Side-chain preferences of a minibinder against virulence-associated protein A

A methionine in the N-terminal loop of virulence-associated protein A, from Dichelobacter nodosus, gave this site its character, offering a binder both a flexible hydrophobic side chain and a backbone available for hydrogen bonding. Neighbouring helices supplied most of the remaining surface. All structures and effects on binding described here came from a structure prediction model, and none was measured in the laboratory.

Target sequence: MAKMKNPPHPGLMLKVMYLEPLGLNITETAEKLDMPRSALSEIVNAKRAISPEVAVKLEKAFPKHSASFWLRAQAGYALSRVNPHCADKVKPIKTSPLMESV

Starting minibinder, 93 residues: GDEEKLKALFKELRKFIKEALEKMDAGKIEWKDFVKIIFTIMKIAKIAENPKFPESGEKALKAFGLAWESLVAAMFGDPADKILMEQVQEAVN

The binder faced the target mainly through its second and third helices. Each variant was made from, and compared with, the best design so far, called the working design.

The first variant was E30Y/W68L/G77M. Binder Trp68, in helix 3, had rested on target Met17 and His65, while the binder's loop residues Glu30 and Gly77 grazed the target's N-terminal segment. Predicted binding was essentially unchanged, and the starting design was kept. Leu68 reached target Met17, Tyr18, His65 and Phe69, Tyr30 met target Lys5, and Met77 lay against target Ala2 and Lys3, all without net benefit.

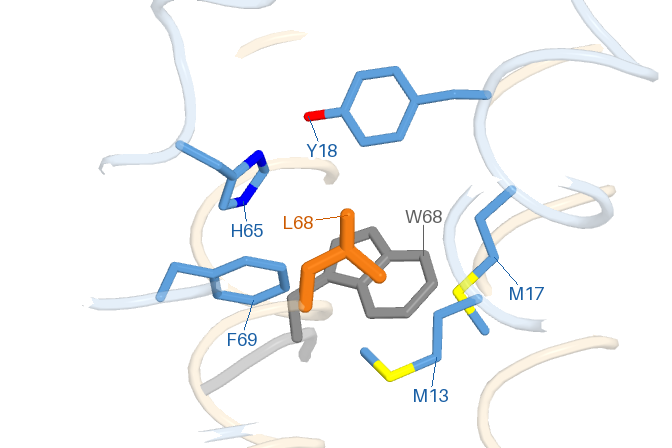
W68L is shown with the old side chain in gray, the new one in orange, and target Met17, Tyr18, His65 and Phe69 in blue. Each close-up shows one of several predicted models, with close polar atoms joined by dashes; the discussion ignores those that don't recur across predictions.

In W31L/M42L/G77M, the same glycine mutation accompanied two in helix 2, where Trp31 had covered target Pro8, Leu12, Met13 and Val16, and Met42 had touched target Pro21. The combination was predicted to impair binding severely, and no reliable pose emerged. Leucine may have been too small to replace the indole, although that mutation was not tested alone.

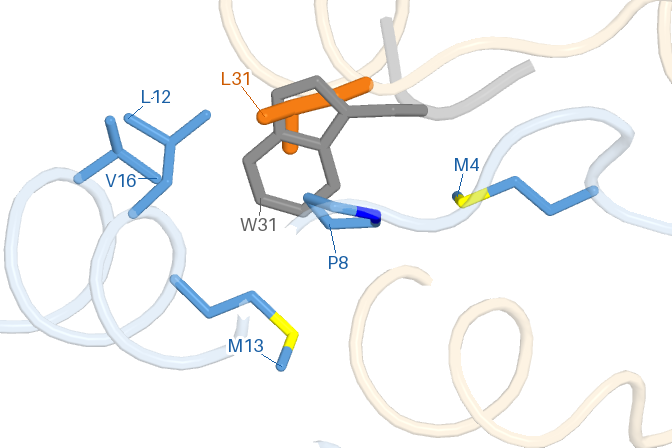
W31L is shown beside target Pro8, Leu12, Met13 and Val16.

E30W/F39V/M75E replaced Glu30, at the fringe of target Met4; Phe39, on target Val16; and Met75, on target Met4 and Met13. This was predicted to impair binding. The binder could not be placed with confidence, so the cause remained open, with a charge among hydrophobic residues only one possibility.

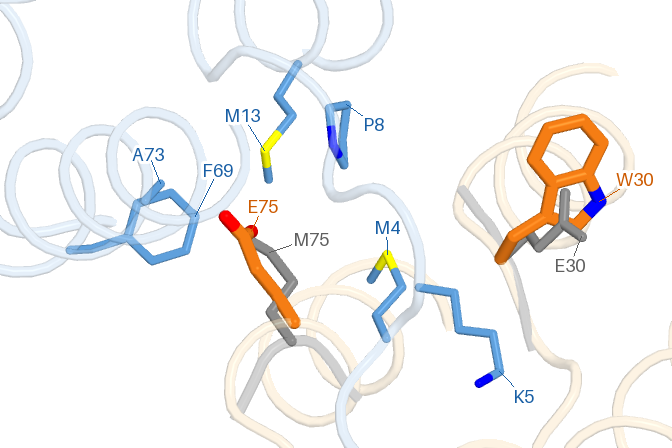
M75E and E30W are shown near target Met4, Lys5 and Met13, with the old binder laid onto the new pose.

L61D altered a helix 3 leucine that had no lasting contact with the target. It was predicted to improve binding and entered the working design. Asp61 formed a salt bridge with target Lys64, which probably turned an idle position into a useful one and outweighed binder Met75 losing touch with target Met4.

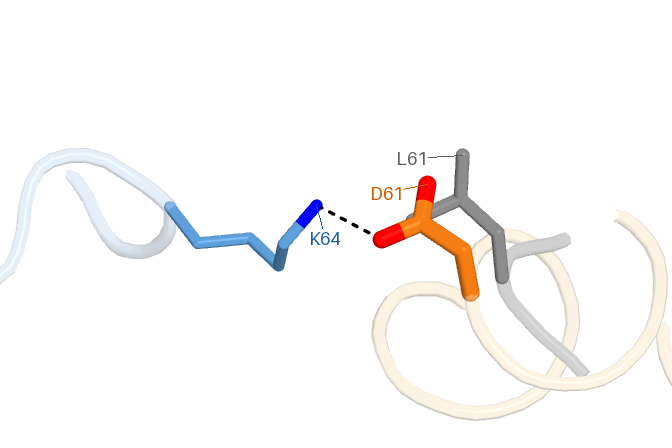
L61D is shown with target Lys64.

Pro79, in the binder's fourth helix, only brushed target Met1 before the mutation P79M. The prediction hardly moved, and proline was retained. Met79 settled against target Met1 while binder Trp68 left target His65; contact with a probably mobile chain end may have been worth little.

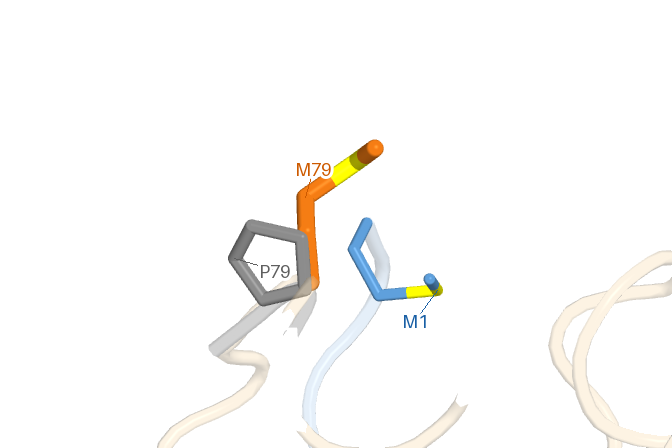
P79M is shown with target Met1.

E30W was then made alone, at the loop glutamate that skimmed target Met4. It was predicted to impair binding and left the pose uncertain. This mutation could therefore have accounted for the result of E30W/F39V/M75E. Since tyrosine had been tolerated here in combination, the difficulty may have been the larger indole rather than the lost charge.

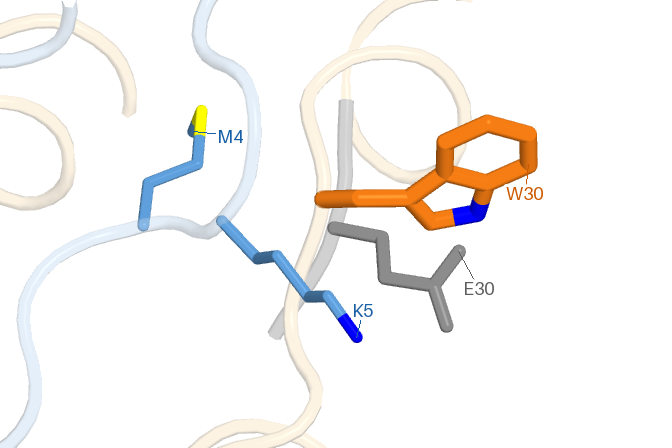
E30W is shown beside target Met4 and Lys5.

W31V/L71F/F76V changed Trp31 on its hydrophobic patch, Leu71 on target Met4 and Met13, and Phe76 on target Arg72, Ala75, Gly76 and Leu79. A large impairment of binding was predicted, with no dependable pose. Removing two rings while crowding in another plausibly spoiled the fit, but the contributions could not be separated.

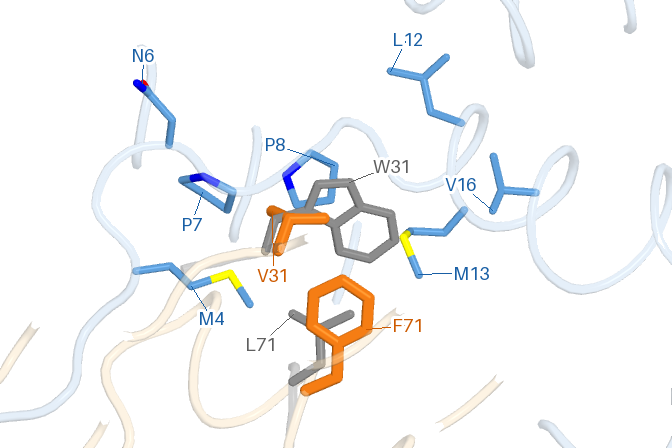
W31V and L71F are shown with target Met4, Pro8, Leu12, Met13 and Val16.

In W31M/A74D/M75F, Trp31 was replaced together with Ala74, whose backbone hydrogen-bonded to that of target Met4, and Met75, now lying among target Pro7, Pro8, Ala73, Gly76 and Tyr77. The variant was predicted to impair binding greatly, and its contacts could not be trusted. It shared a nonaromatic residue 31 with the other severe losses, though charge at 74 or bulk at 75 could also have mattered.

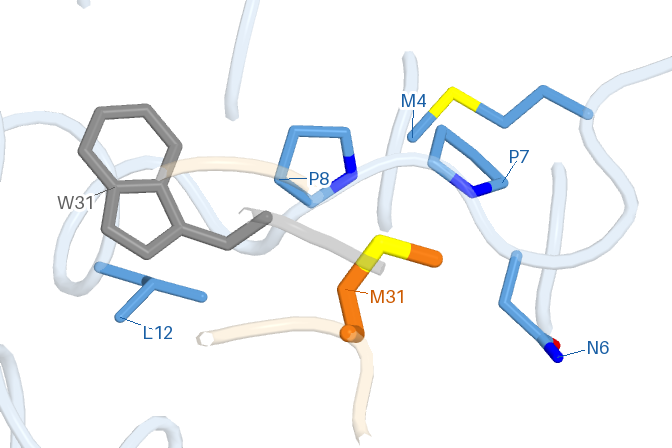
W31M is shown near target Met4, Pro7, Pro8 and Leu12, with the old binder laid onto the new pose.

W31F changed only the tryptophan spanning target Pro8, Leu12, Met13 and Val16. Modelled binding stayed about the same, and the working design kept Trp31. Phe31 held these partners except Val16, suggesting that a smaller aromatic face sufficed. The backbone bond between binder Ala74 and target Met4 disappeared without evident cost.

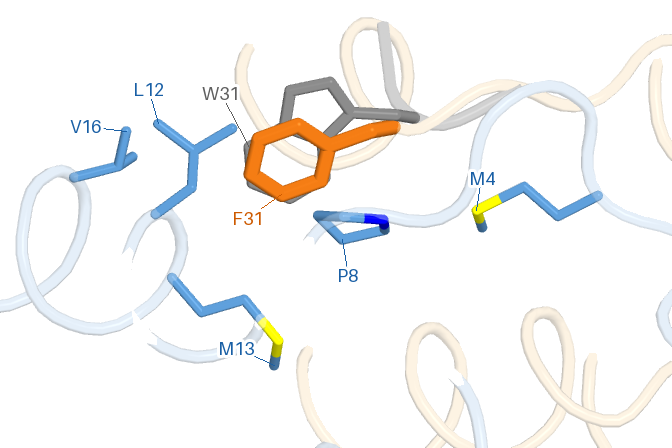
W31F is shown against target Pro8, Leu12, Met13 and Val16.

F39L/V72M/F76E involved Phe39 on target Val16, Val72 on target Phe69 and Arg72, and Phe76 on the target helix bearing that arginine. No appreciable change in binding was predicted, and none of the mutations was kept. Glu76 made a salt bridge with target Arg72 and Met72 extended to target Ala73, but Leu39 scarcely reached the target, so gains and losses may have cancelled.

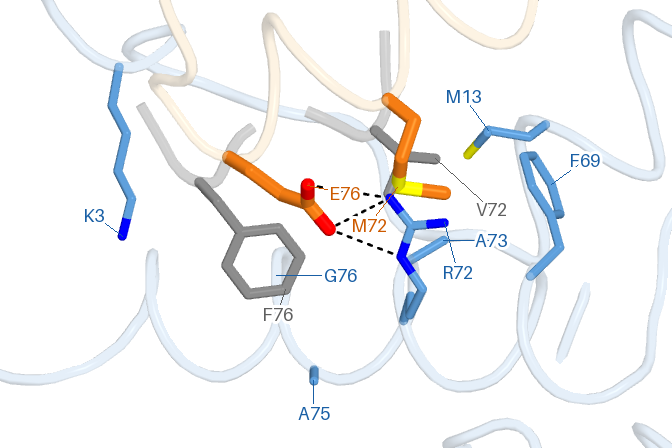
F76E and V72M are shown with target Phe69, Arg72 and Ala73.

G77W replaced the loop glycine that lightly touched target Met1, Ala2 and Lys3. The mutation was predicted to impair binding. Trp77 leaned on target Lys3, while binder Trp31, Met42 and Met75 lost target Met13, Met17 and Pro8, respectively. Although other contacts formed, the rigid ring may have shifted the binder unfavourably, whereas flexible methionine had been accommodated in the first variant.

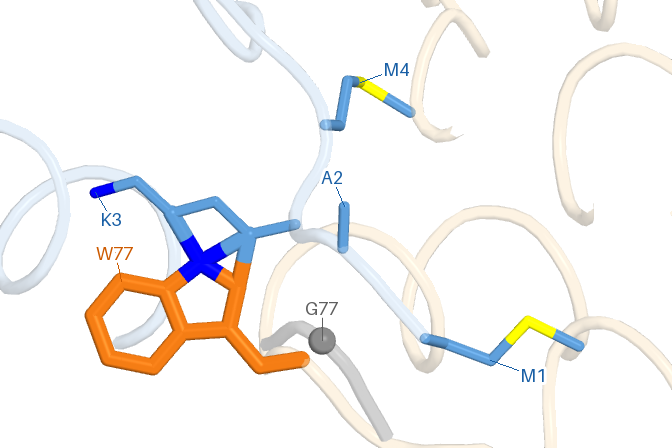
G77W is shown beside target Met1, Ala2, Lys3 and Met4.

Before F39R/M42H/G65L, Phe39 lay on target Val16, Met42 lay on target Met17 and Pro21, and Gly65 had no stable partner. This variant was predicted to improve binding greatly and became the working design. Arg39 formed a salt bridge with target Glu20, His42 kept the methionine's packing while hydrogen-bonding to the backbone of target Met17, and Leu65 met target Lys64. Pairing polar groups beside the hydrophobic surface probably helped, but no single mutation could be credited.

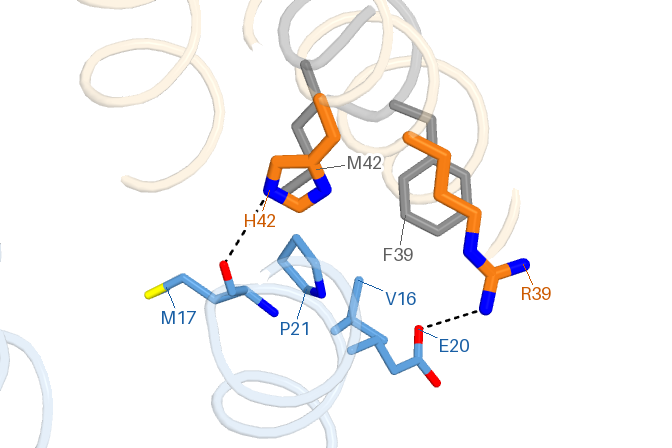
M42H and F39R are shown with target Val16, Met17, Glu20 and Pro21.

W68S/F76H exchanged two aromatics of helix 3: Trp68, then on target Met13, Val16, Met17 and Phe69, and Phe76, on target Arg72, Ala75, Gly76 and Leu79. The pair was predicted to improve binding, and both were carried forward. Ser68 hydrogen-bonded to target His65, and His76 to the backbone of target Arg72. Binder Ile38 also gained target Met17, and binder Phe64 gained target Tyr18 and Lys64, suggesting that the smaller polar residues let the helices sit closer.

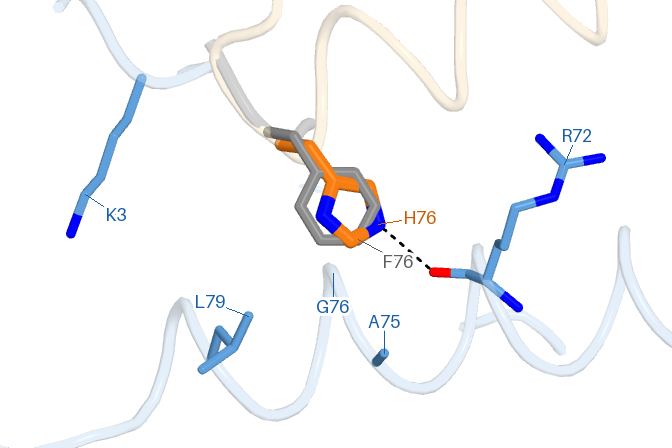
F76H is shown with target Arg72, Ala75, Gly76 and Leu79.

L65E put an acid in place of the leucine resting on target Lys64. Predicted binding was little affected, so Leu65 stayed. Glu65 formed a salt bridge with that lysine, which perhaps added little because binder Asp61 already paired with it.

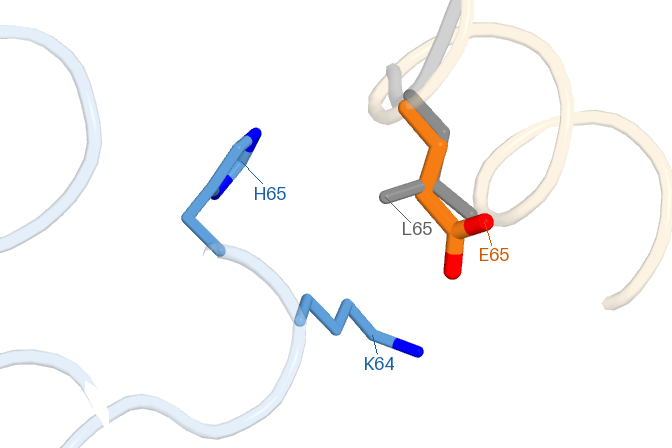
L65E is shown beside target Lys64 and His65.

W31F/S68T/H76N varied Trp31 on the hydrophobic patch, along with Ser68 and His76, the hydrogen-bond partners of target His65 and Arg72. Binding was predicted to remain level, and the variant was not adopted. Phe31 covered the same patch, Thr68 kept the bond to target His65, and Asn76 bonded to the backbones of target Arg72 and Gly76. Each replacement apparently preserved the relevant chemistry.

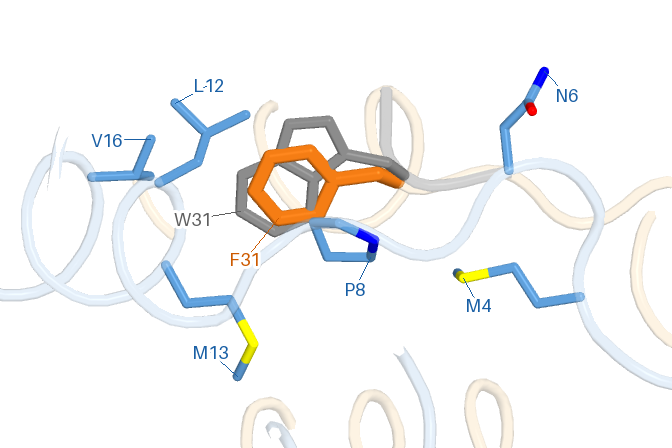
W31F is shown with target Met4, Pro8, Leu12, Met13 and Val16.

Both mutations of E30W/A74V lay near target Met4, which Glu30 grazed and Ala74 held by packing and a backbone hydrogen bond. Together they were predicted to impair binding. Trp30 made only marginal contact, and Val74 kept the packing without the bond. Because E30W had been unfavourable alone, the valine's share was uncertain.

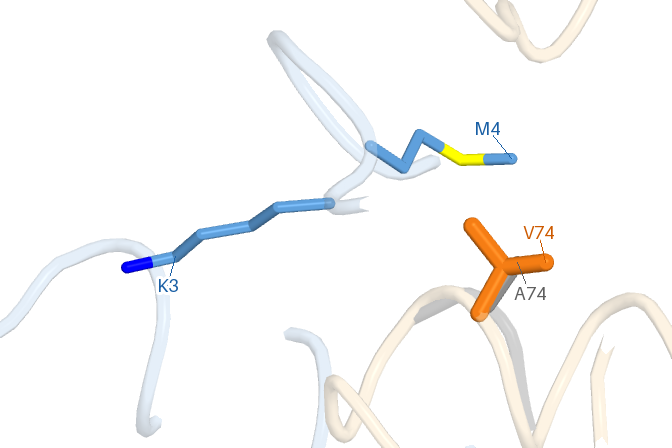
A74V is shown beside target Lys3 and Met4.

K7E/L65Q changed Lys7 in helix 1, which had no regular target contact, and Leu65, on target Lys64. The computed effect on binding was negligible, and the working design stood. Glu7 likewise found no partner and Gln65 only skirted the lysine, implying that close packing at binder position 65 was dispensable.

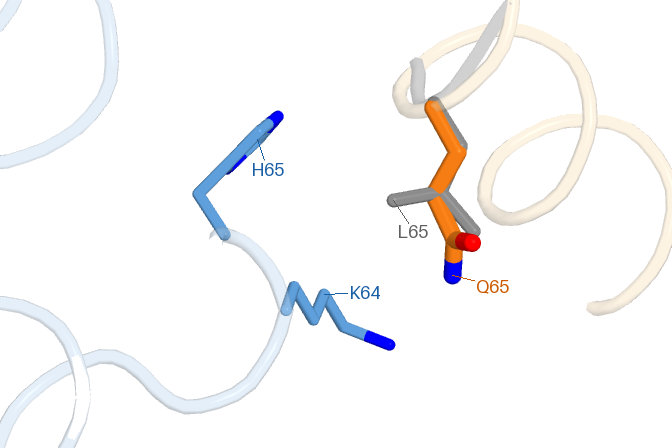
L65Q is shown with target Lys64 and His65.

S68L/E69T/A74Y replaced Ser68, bonded to target His65; Glu69, in a salt bridge with target Arg72; and Ala74, bonded to the backbone of target Met4. The set was predicted to impair binding. Leu68 lay on target Met17 and Phe69, Thr69 hardly touched target Phe69, and Tyr74 met target Lys3 and Met4. The polar links had all gone, and the new packing apparently did not repay their combined loss.

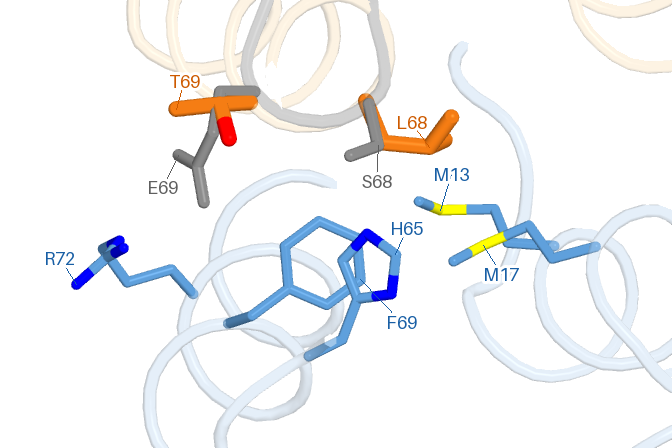
S68L and E69T are shown with target Met17, His65, Phe69 and Arg72.

The best design overall carried F39R/M42H/L61D/G65L/W68S/F76H. Its interface was modelled with confidence, and it was predicted to bind far better than the starting design.

Final sequence: GDEEKLKALFKELRKFIKEALEKMDAGKIEWKDFVKIIRTIHKIAKIAENPKFPESGEKADKAFLLASESLVAAMHGDPADKILMEQVQEAVN

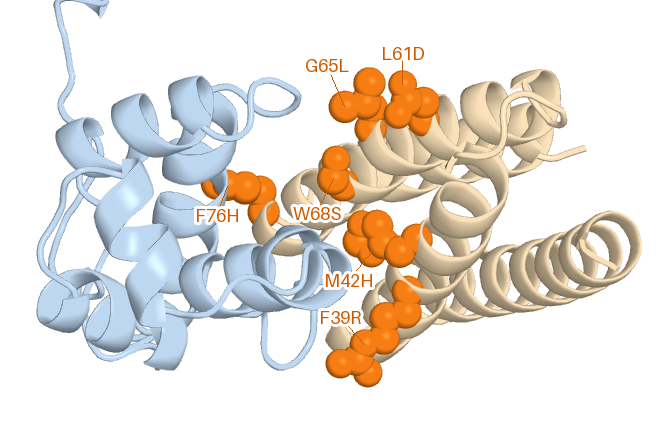
The final complex is shown with the target in pale blue, the binder in pale orange, and side chains that differ from the start as orange spheres.

Taken together, the predictions favoured a hydrophobic centre bordered by matched polar groups. Binder position 31 suited an aromatic ring, tryptophan or phenylalanine, over target Pro8, Leu12 and Met13. Binder Phe34, Leu71, Ala74 and Met75 packed along the target's N-terminal loop, and binder Ile38 and Phe64 covered target Met17, although none was varied alone. Around this centre, the preferred design had an acid at 61 for target Lys64, arginine at 39 for target Glu20, histidine at 42 for the backbone of target Met17, and an acid at 69 for target Arg72. A small hydroxyl residue at 68 served target His65, and histidine or asparagine at 76 served the backbone of target Arg72, while position 65 accepted leucine, glutamate or glutamine. The predictions disfavoured tryptophan at binder loop positions 30 and 77 and, on the weaker evidence of combined mutations, a nonaromatic residue at 31, a side chain larger than alanine at 74, and glutamate or phenylalanine at 75.